Interviewer: Which surface does this nanobody cover on its target, a DUF2470 domain-containing protein from Agrococcus?

Here is the target: MTFRYTDDVIEAVVHHMNGDHGDDQLAIVREHARPDAASATLVTLGADGLGFDVEVPEGPELVTERVTVAWPMPIAERADIRRAVVALMPRENTD

And here is the starting binder: AVQLQASGGGFVQPGGSLRLSCAASGFTGGFESMGWFRQAPGKEREFVSAITSFDGDKYYADSVKGRFTISRDNSKNTVYLQMNSLRAEDTATYYCAAMRRLREDVLSPSDYDYWGQGTQVTVSS

The predicted pose of the binder on its target:
Amino acid sequence: MTFRYTDDVIEAVVHHMNGDHGDDQLAIVREHARPDAASATLVTLGADGLGFDVEVPEGPELVTERVTVAWPMPIAERADIRRAVVALMPRENTD
Amino acid sequence: AVQLQASGGGFVQPGGSLRLSCAASGFTGGFESMGWFRQAPGKEREFVSAITSFDGDKYYADSVKGRFTISRDNSKNTVYLQMNSLRAEDTATYYCAAMRRLREDVLSPSDYDYWGQGTQVTVSS
């Protein structure tokens, strides 16, 4: 049995990350998917990982692209989501 | 400066209840975790309970599960610990603590950045 991603869990994580961790989300997207991303907004999460709307350059304009960053570890319980997000952060965020 | 003000301690008989409060001030953002630790004379400070902002998850030491309930207000700058079915071994100074950074482990006192002065809980006949 895999962890069930309920609406309450998704809403809580999305709200918290977008409210307090915008720089962390951009760093995650740049490290794991789009090094050229200008912004990243978390919109959902599920078995596939974290779903971001990402602004990326396309010539003189920014366009929005949906990007999924896969989980770096199995998600078996709610606390694993927090652990996984920390694990996705770039190699050194000790400041 | 950030300050945590713990209150609500007191004397109570075994089986009784107390409600602790911890209010944070001097800080404009939220905390990733707020929680309670306790220390009895001659013992190490031990984890009691915490609530995280990341997912709203609640954590309890095994010794208090089913008896203590942590909650927070809508601002996430005040937490409460409802302590029911109190026992003599719950006697301790209870410290409120807060963590600013997102971390894997909310049980370790070394990961908490801010600490209150403590409030005494004494459970005695």
């Amino acid at each position: 049995m895999t962890f069930r991603y309920t609406d309450d869990v998704i809403e809580a994580v999305v709200h918290h990350m977008n409210g307090d961790h915008g720089d962390d989300q951009l760093a995650i997207v740049r490290e794991h998917a789009r090094p050229d991303a200008a912004s990243a907004t978390l919109v959902t999460l599920g078995a596939d990982g974290l779903g971001f709307d990402v602004e990326v350059p396309e010539g003189p304009e920014l366009v929005t692209e949906r990007v999924t960053v896969a989980w770096p570890m199995p998600i078996a319980e709610r606390a694993d989501i927090r652990r996984a997000v920390v694990a996705l952060m770039p190699r050194e965020n000790t400041d | 400066a950030v300050q945590l003000q713990a209150s609500g301690g007191g004397f109570v008989q075994p089986g009784g209840s107390l409600r602790l409060s911890c209010a944070a001030s001097g800080f404009t953002g939220g905390f990733e975790s707020m929680g309670w630790f306790r220390q009895a004379p001659g013992k190490e400070r031990e984890f009691v309970s915490a609530i995280t902002s990341f997912d709203g998850d609640k954590y309890y030491a095994d010794s208090v599960k089913g008896r203590f309930t942590i909650s927070r207000d809508n601002s996430k700058n005040t937490v409460y610990l409802q302590m029911n079915s109190l026992r003599a071994e719950d006697t301790a100074t209870y410290y409120c603590a807060a963590m600013r950074r997102l971390r894997e482990d909310v049980l370790s006192p070394s990961d908490y950045d801010y600490w209150g002065q403590g409030t005494q809980v004494t459970v005695s006949s």

Designer: It covers two largely helical stretches of the target, Val9 to His21 and Arg78 to Met89, where hydrophobic side chains lie among histidines and arginines. All structures and binding effects here are computed predictions, not measurements. Numbering is sequential along each chain rather than by an antibody scheme.

Interviewer: Is p.Phe54Ser in the binder something I'd regret ordering?

Designer: Probably; predicted binding gets worse. The binder's Phe54, in CDR2, rests against target Val13, His16, Met17, Ile81, Arg82 and Val85, spanning both stretches. Serine gives no reliable pose, presumably because it is too small and polar to fill that pocket. The starting design remains the current lead.

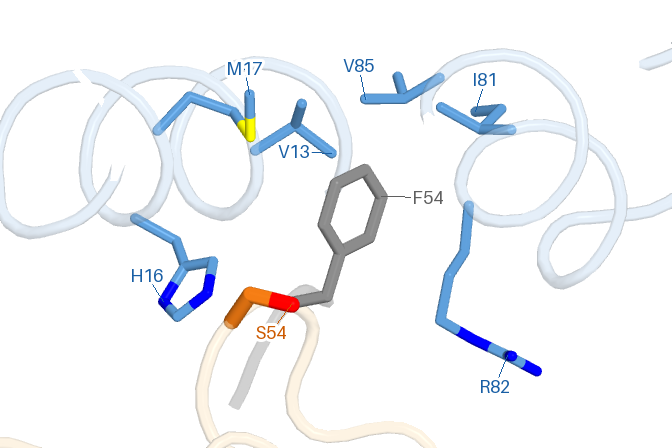
The p.Phe54Ser variant is laid onto the earlier pose, with the old side chain gray, the new one orange, and target residues including Val13, Met17 and Ile81 blue. In every panel, a dashed line is a polar contact in that particular model; the text follows the consensus of the predictions, so the two can differ.

Interviewer: If the binder carried p.Gly30Asn, would its binding get stronger?

Designer: No, it is expected to stay about the same. Gly30 in CDR1 has no steady target contact, and asparagine only grazes target Asp20, while binder Leu102 loses its packing on target His21. The position seems peripheral, and glycine stays.

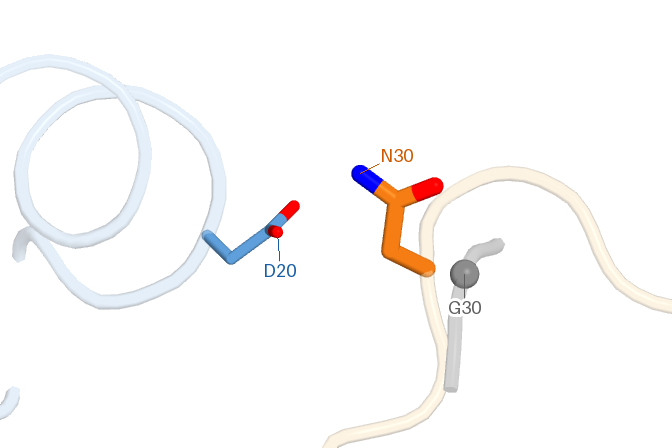
The p.Gly30Asn mutation is shown beside target Asp20.

Interviewer: Can p.Asp57Leu be regarded as beneficial for engaging the target?

Designer: Yes, it is predicted to be beneficial. Asp57 in CDR2 only brushes target Arg78 and Ala79, whereas leucine settles against Ala79. Binder Asp55 also gains a salt bridge to target Arg82. A nonpolar side chain probably suits alanine's methyl group better than a carboxylate does. This becomes the current lead.

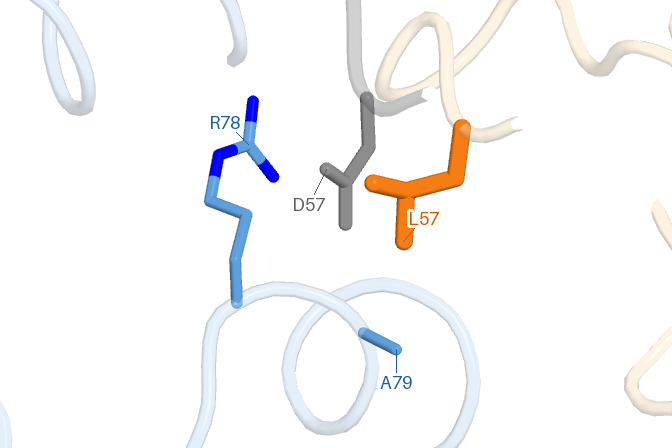
The p.Asp57Leu mutation appears with target Arg78 and Ala79.

Interviewer: Can I add p.Tyr59Met without worrying about losing binding?

Designer: Yes, predicted binding improves greatly. Tyr59 in CDR2 hydrogen-bonds to target Arg82, while methionine makes no lasting target contact, so its own contacts don't explain the gain. Nearby, binder Ser53 gains a backbone hydrogen bond to target His16, and binder Asp55 pairs with target Arg78 instead of Arg82. Replacing the tyrosine may let CDR2 seat better. The current lead now carries p.Asp57Leu+p.Tyr59Met.

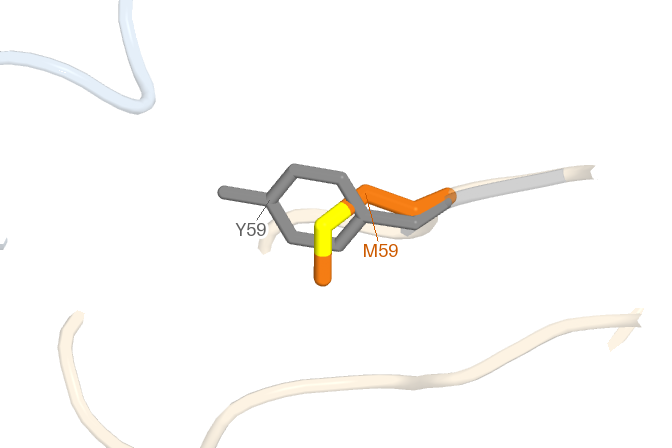
For p.Tyr59Met, the old binder is laid onto the new pose, with no target residue close enough to draw.

Interviewer: Does p.Phe54Met make this binder stickier?

Designer: No, far less sticky in the prediction. The ring's packing between the target helices gives way to an uncertain pose. Methionine is hydrophobic too, which suggests that the pocket also needs the flat, rigid shape of phenylalanine.

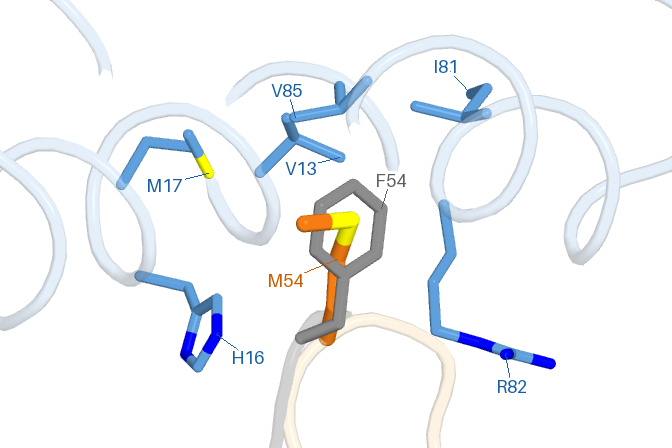
The p.Phe54Met mutation is shown among target residues including Val13, Met17 and Val85.

Interviewer: Tell me whether p.Glu104Asp affects binding.

Designer: It seems to: modelled binding weakens sharply. Glu104 in CDR3 makes a backbone hydrogen bond to target Arg82 and lies against target Arg83 and Val86. Aspartate, one carbon shorter, loses the Arg83 packing. Binder Ser53 also loses its bond to target His16, and binder Asp55 trades its hydrogen bond and salt bridge with target Arg78 for a bridge to Arg82. New packing of binder Leu102 on target Met89 apparently cannot compensate. Keeping the charge is not enough.

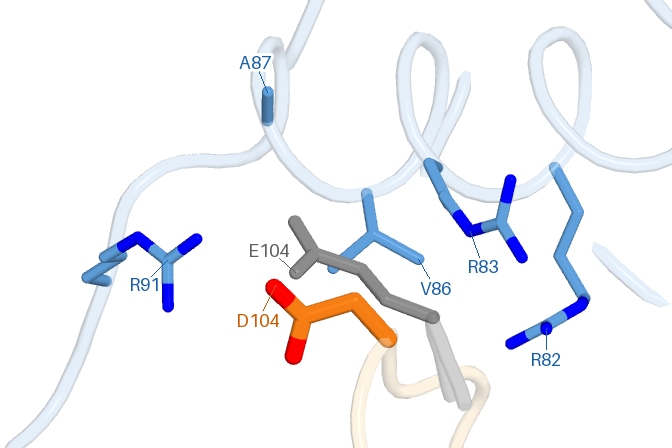
The p.Glu104Asp mutation appears near target Arg82, Arg83 and Val86.

Interviewer: Would I regret ordering p.Leu102Met?

Designer: Not really; predicted binding is about unchanged. Leu102 in CDR3 sits against target His21, Arg82 and Val86. Methionine keeps those contacts and reaches target Met89 as well. Either nonpolar chain seems to cover the patch adequately, so the current lead keeps leucine.

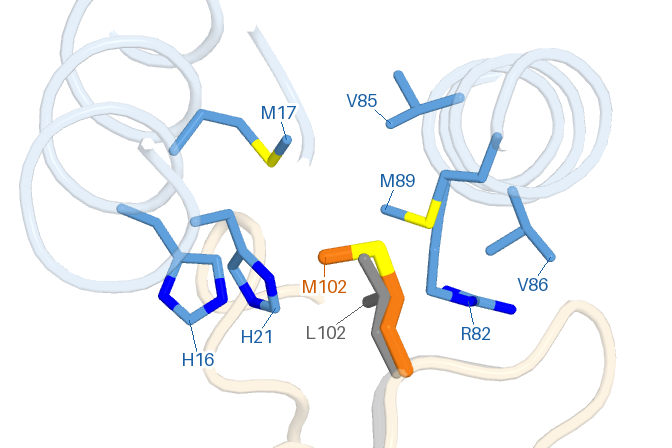
The p.Leu102Met mutation is shown with target His21, Arg82, Val86 and Met89.

Interviewer: If the binder carried p.Glu104Val, would it bind more strongly?

Designer: No, it is predicted to weaken a great deal. Valine keeps this CDR3 position's backbone bond to target Arg82 and its packing on Arg83 and Val86, so local contacts don't explain the drop. As with aspartate, though, binder Ser53 and Asp55 lose their polar links to target His16 and Arg78. Asp55 pairs with target Arg82, and binder Arg101 bonds to the backbone of target Thr94. The branched side chain may shift how the binder sits, at CDR2's expense.

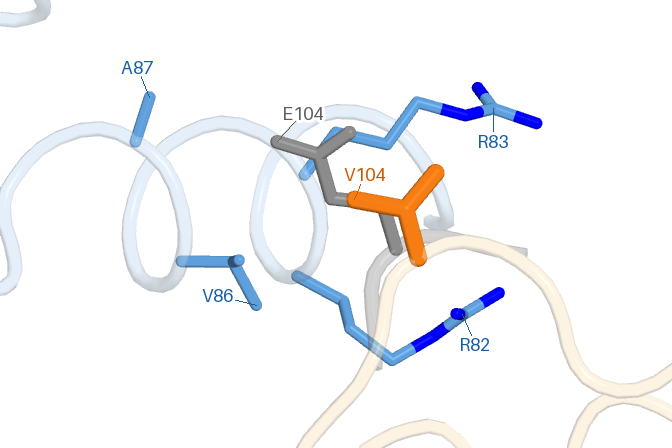
The p.Glu104Val mutation appears with target Arg82, Arg83, Val86 and Ala87.

Interviewer: Can p.Val106Glu be counted as beneficial?

Designer: No, it is computed to be strongly detrimental. Val106 in CDR3 hardly meets target Arg82, while glutamate packs against it and forms a salt bridge. Those contacts don't account for the result. Perhaps the carboxylate pays too much for shedding water, or disturbs an arginine that other binder residues rely on.

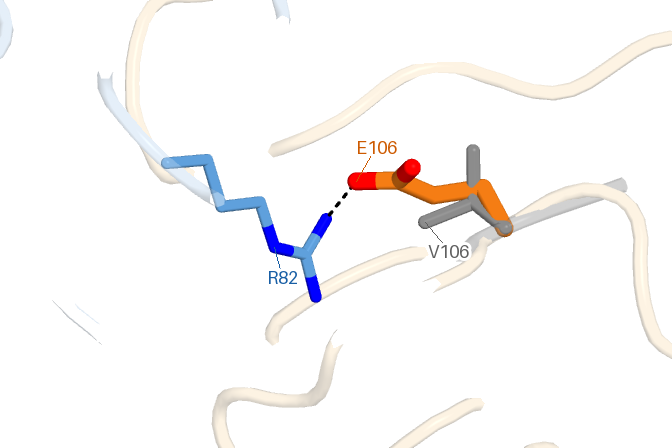
The p.Val106Glu mutation is shown beside target Arg82.

Interviewer: Can I order p.Phe54Ile without risking binding?

Designer: No, predicted binding drops steeply. Isoleucine keeps most of the ring's partners and adds a backbone-to-backbone hydrogen bond with target Val13, but no longer reaches target Ile81. Binder Ser53 loses its bond to target His16, and binder Asp55 its salt bridge to target Arg78. A shorter, branched chain probably underfills the pocket and unsettles its CDR2 neighbors.

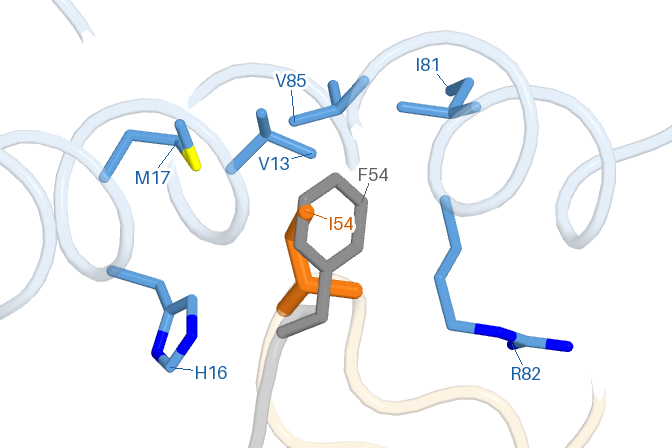
The p.Phe54Ile mutation appears among target residues including Val13, His16 and Ile81.

Interviewer: Does p.Leu102Gln make the binder stickier?

Designer: No, it is modelled as much less sticky. Where leucine covers target His21, Arg82 and Val86, glutamine yields no trustworthy pose. Since the similarly sized methionine is tolerated, the likely problem is a polar amide in a spot that prefers nonpolar packing.

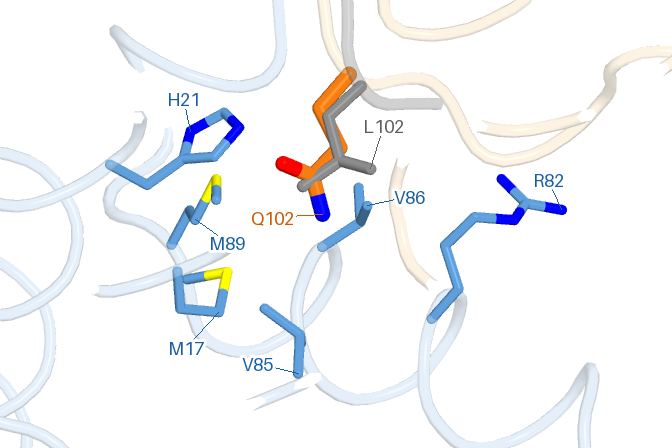
The p.Leu102Gln mutation is shown near target His21, Arg82 and Val86.

Interviewer: Tell me whether p.Asp55Pro changes how it binds.

Designer: It seems to: computed binding is far weaker. Asp55 in CDR2 holds target Arg78 through packing, a backbone hydrogen bond and a salt bridge. With proline, the binder cannot be placed with confidence. Proline removes the charge and restricts the backbone, and either could be responsible.

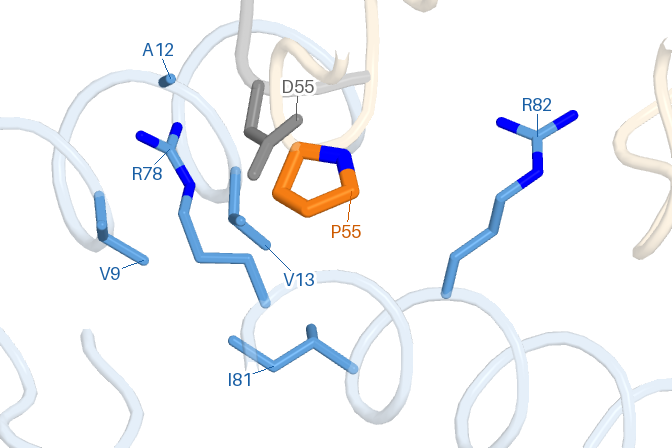
The p.Asp55Pro mutation appears near target Arg78, Ile81 and Arg82.

Interviewer: Would I regret p.Phe54Ser, this time on the current lead?

Designer: Probably; predicted binding gets much worse. Again no dependable pose replaces the ring's contacts with both target helices. The mutations at binder positions 57 and 59 apparently cannot make up for an emptied pocket.

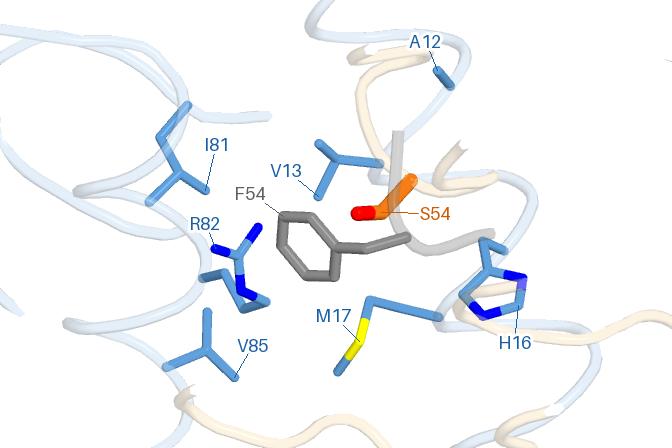
The p.Phe54Ser mutation is shown with target residues including Val13, Met17 and Ile81.

Interviewer: If the binder carried p.Asp55Arg, would binding strengthen?

Designer: No, it is expected to weaken severely. The acid that pairs with target Arg78 becomes a long, positive side chain, and no convincing pose emerges. Repulsion from target Arg78 and Arg82 is plausible, as is crowding. Together with the proline result, this suggests that the negative charge matters.

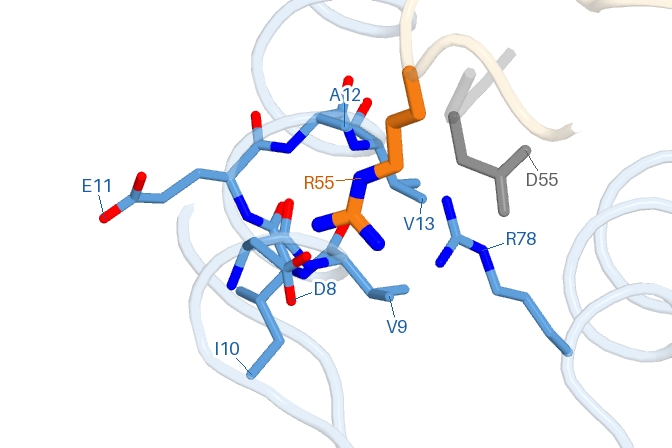
The p.Asp55Arg variant is laid onto the earlier pose, near target Val9, Ala12, Val13 and Arg78.

Interviewer: Can p.Phe54Trp be regarded as helpful for engagement?

Designer: No, it is predicted to be highly detrimental. Phenylalanine fits among target Val13, Met17, Ile81 and Val85, but tryptophan leaves the pose unresolved. It is aromatic too, so its larger double ring probably exceeds the available space.

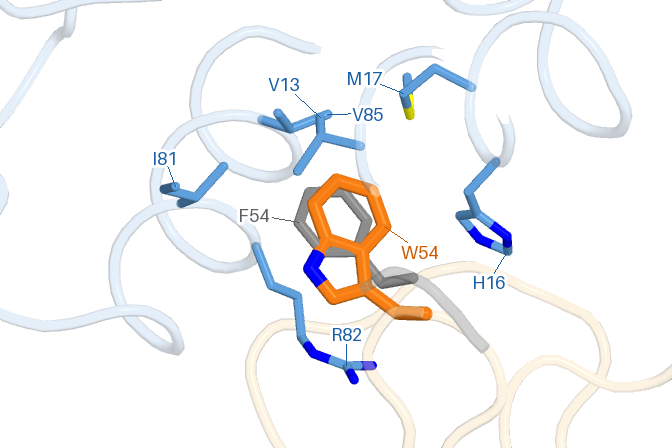
The p.Phe54Trp mutation appears among target Val13, Met17, Ile81 and Val85.

Interviewer: Can I order p.Glu104Pro without worrying about binding?

Designer: Yes, binding is expected to improve. Proline keeps glutamate's backbone hydrogen bond to target Arg82 and its packing on Arg83 and Val86, so the contacts alone don't explain the gain. Unlike aspartate and valine, it also leaves the CDR2 bonds intact. Its ring may hold CDR3 in a shape that suits the target helix. This step carries forward into the current lead.

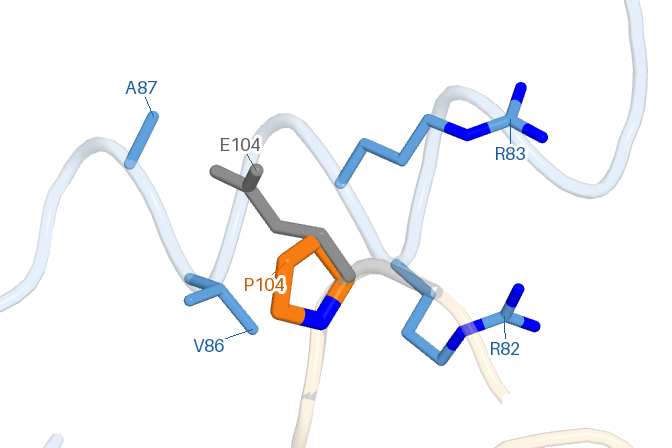
The p.Glu104Pro mutation is shown with target Arg82, Arg83, Val86 and Ala87.

Interviewer: Does p.Glu32Gln make that binder stickier?

Designer: No, far less sticky, by prediction. Glu32 in CDR1 hydrogen-bonds to target His16 and His21, although it lies near the like charge of target Asp20. Glutamine would remove that repulsion, yet it gives no reliable pose. The histidines may need a carboxylate, which accepts hydrogen bonds at both oxygens.

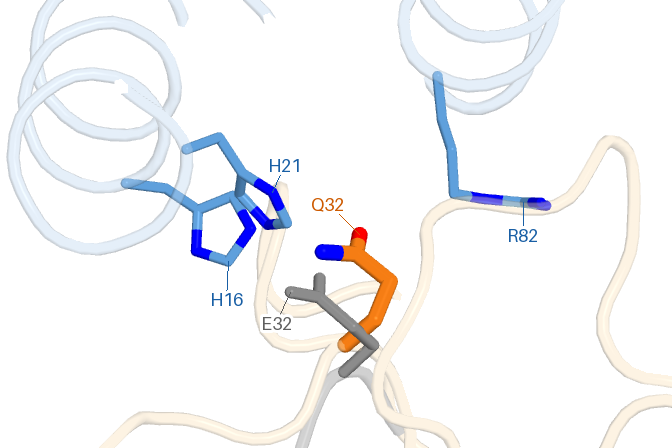
The p.Glu32Gln mutation appears with target His16, His21 and Arg82.

Interviewer: Tell me whether p.Glu32Ser affects binding.

Designer: It seems to: predicted binding falls a long way. Serine lacks both the charge and the reach of glutamate, so it probably cannot span target His16 and His21. The pose is too uncertain to assign new contacts, and glutamate stays.

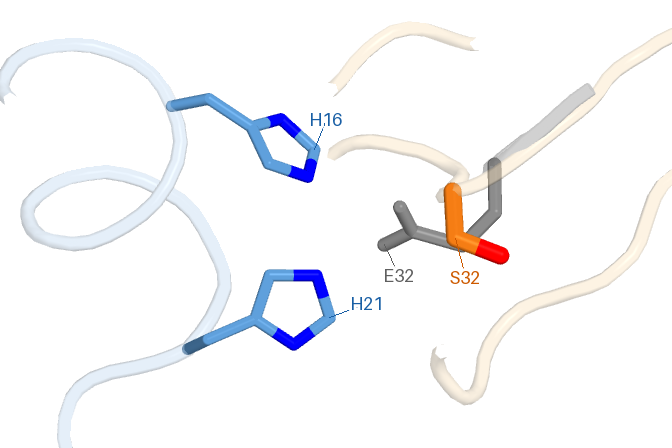
The p.Glu32Ser mutation is shown beside target His16 and His21.

Interviewer: With Pro104 in the binder, is p.Phe54Trp something I'd regret?

Designer: Probably; computed binding is again far worse. Phenylalanine's fit between the target helices gives way to no settled pose. The CDR3 mutation appears to do nothing to accommodate a larger ring in CDR2.

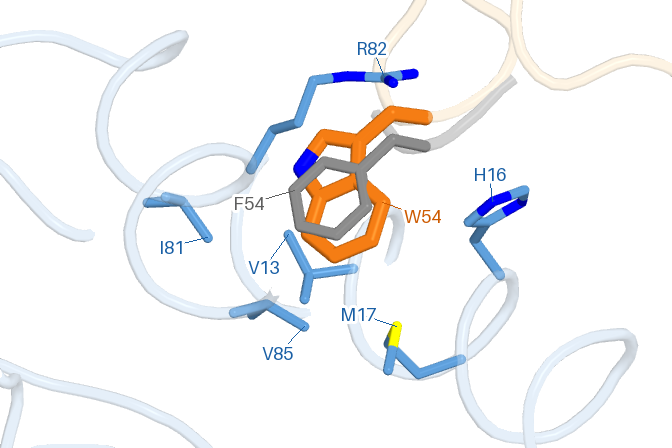
The p.Phe54Trp mutation appears near target His16, Met17, Ile81 and Val85.

Interviewer: Which design ranks best overall?

Designer: The one carrying p.Asp57Leu+p.Tyr59Met+p.Glu104Pro. Its predicted binding is far better than the starting design's, and its interface is modelled with confidence.

Its sequence is: AVQLQASGGGFVQPGGSLRLSCAASGFTGGFESMGWFRQAPGKEREFVSAITSFDGLKMYADSVKGRFTISRDNSKNTVYLQMNSLRAEDTATYYCAAMRRLRPDVLSPSDYDYWGQGTQVTVSS

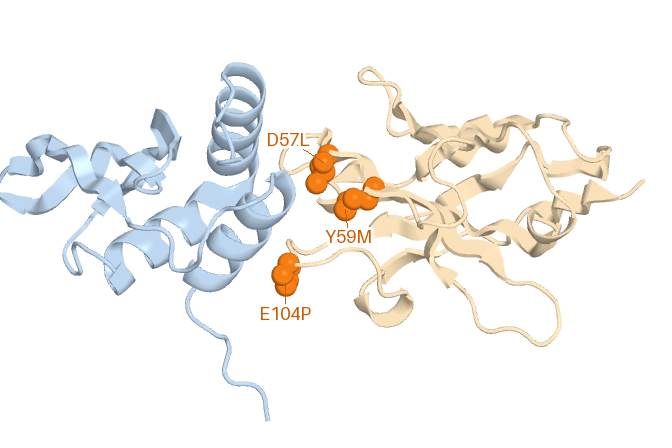
The whole final complex is shown with the target pale blue, the binder pale orange and the side chains that differ from the start as orange spheres.

Interviewer: So what does this target want from a binder?

Designer: The predictions favor a hydrophobic center flanked by well-placed acids. Binder Phe54 fills the pocket between the helices, where serine, methionine, isoleucine and tryptophan all fall short. Binder Glu32 spans target His16 and His21, and binder Asp55 pairs with target Arg78. Nearby, they favor leucine at binder position 57, against target Arg78 and Ala79, and methionine over tyrosine at 59, probably for an indirect effect on CDR2.

In CDR3, they favor leucine or methionine at 102 and proline at 104, with binder Arg103 and Pro104 making backbone hydrogen bonds to target Arg82. They disfavor removing the acids at binder positions 32 and 55, and placing glutamine at 102, aspartate or valine at 104, or glutamate at 106. Even on this arginine-rich surface, an extra salt bridge does not guarantee better predicted binding.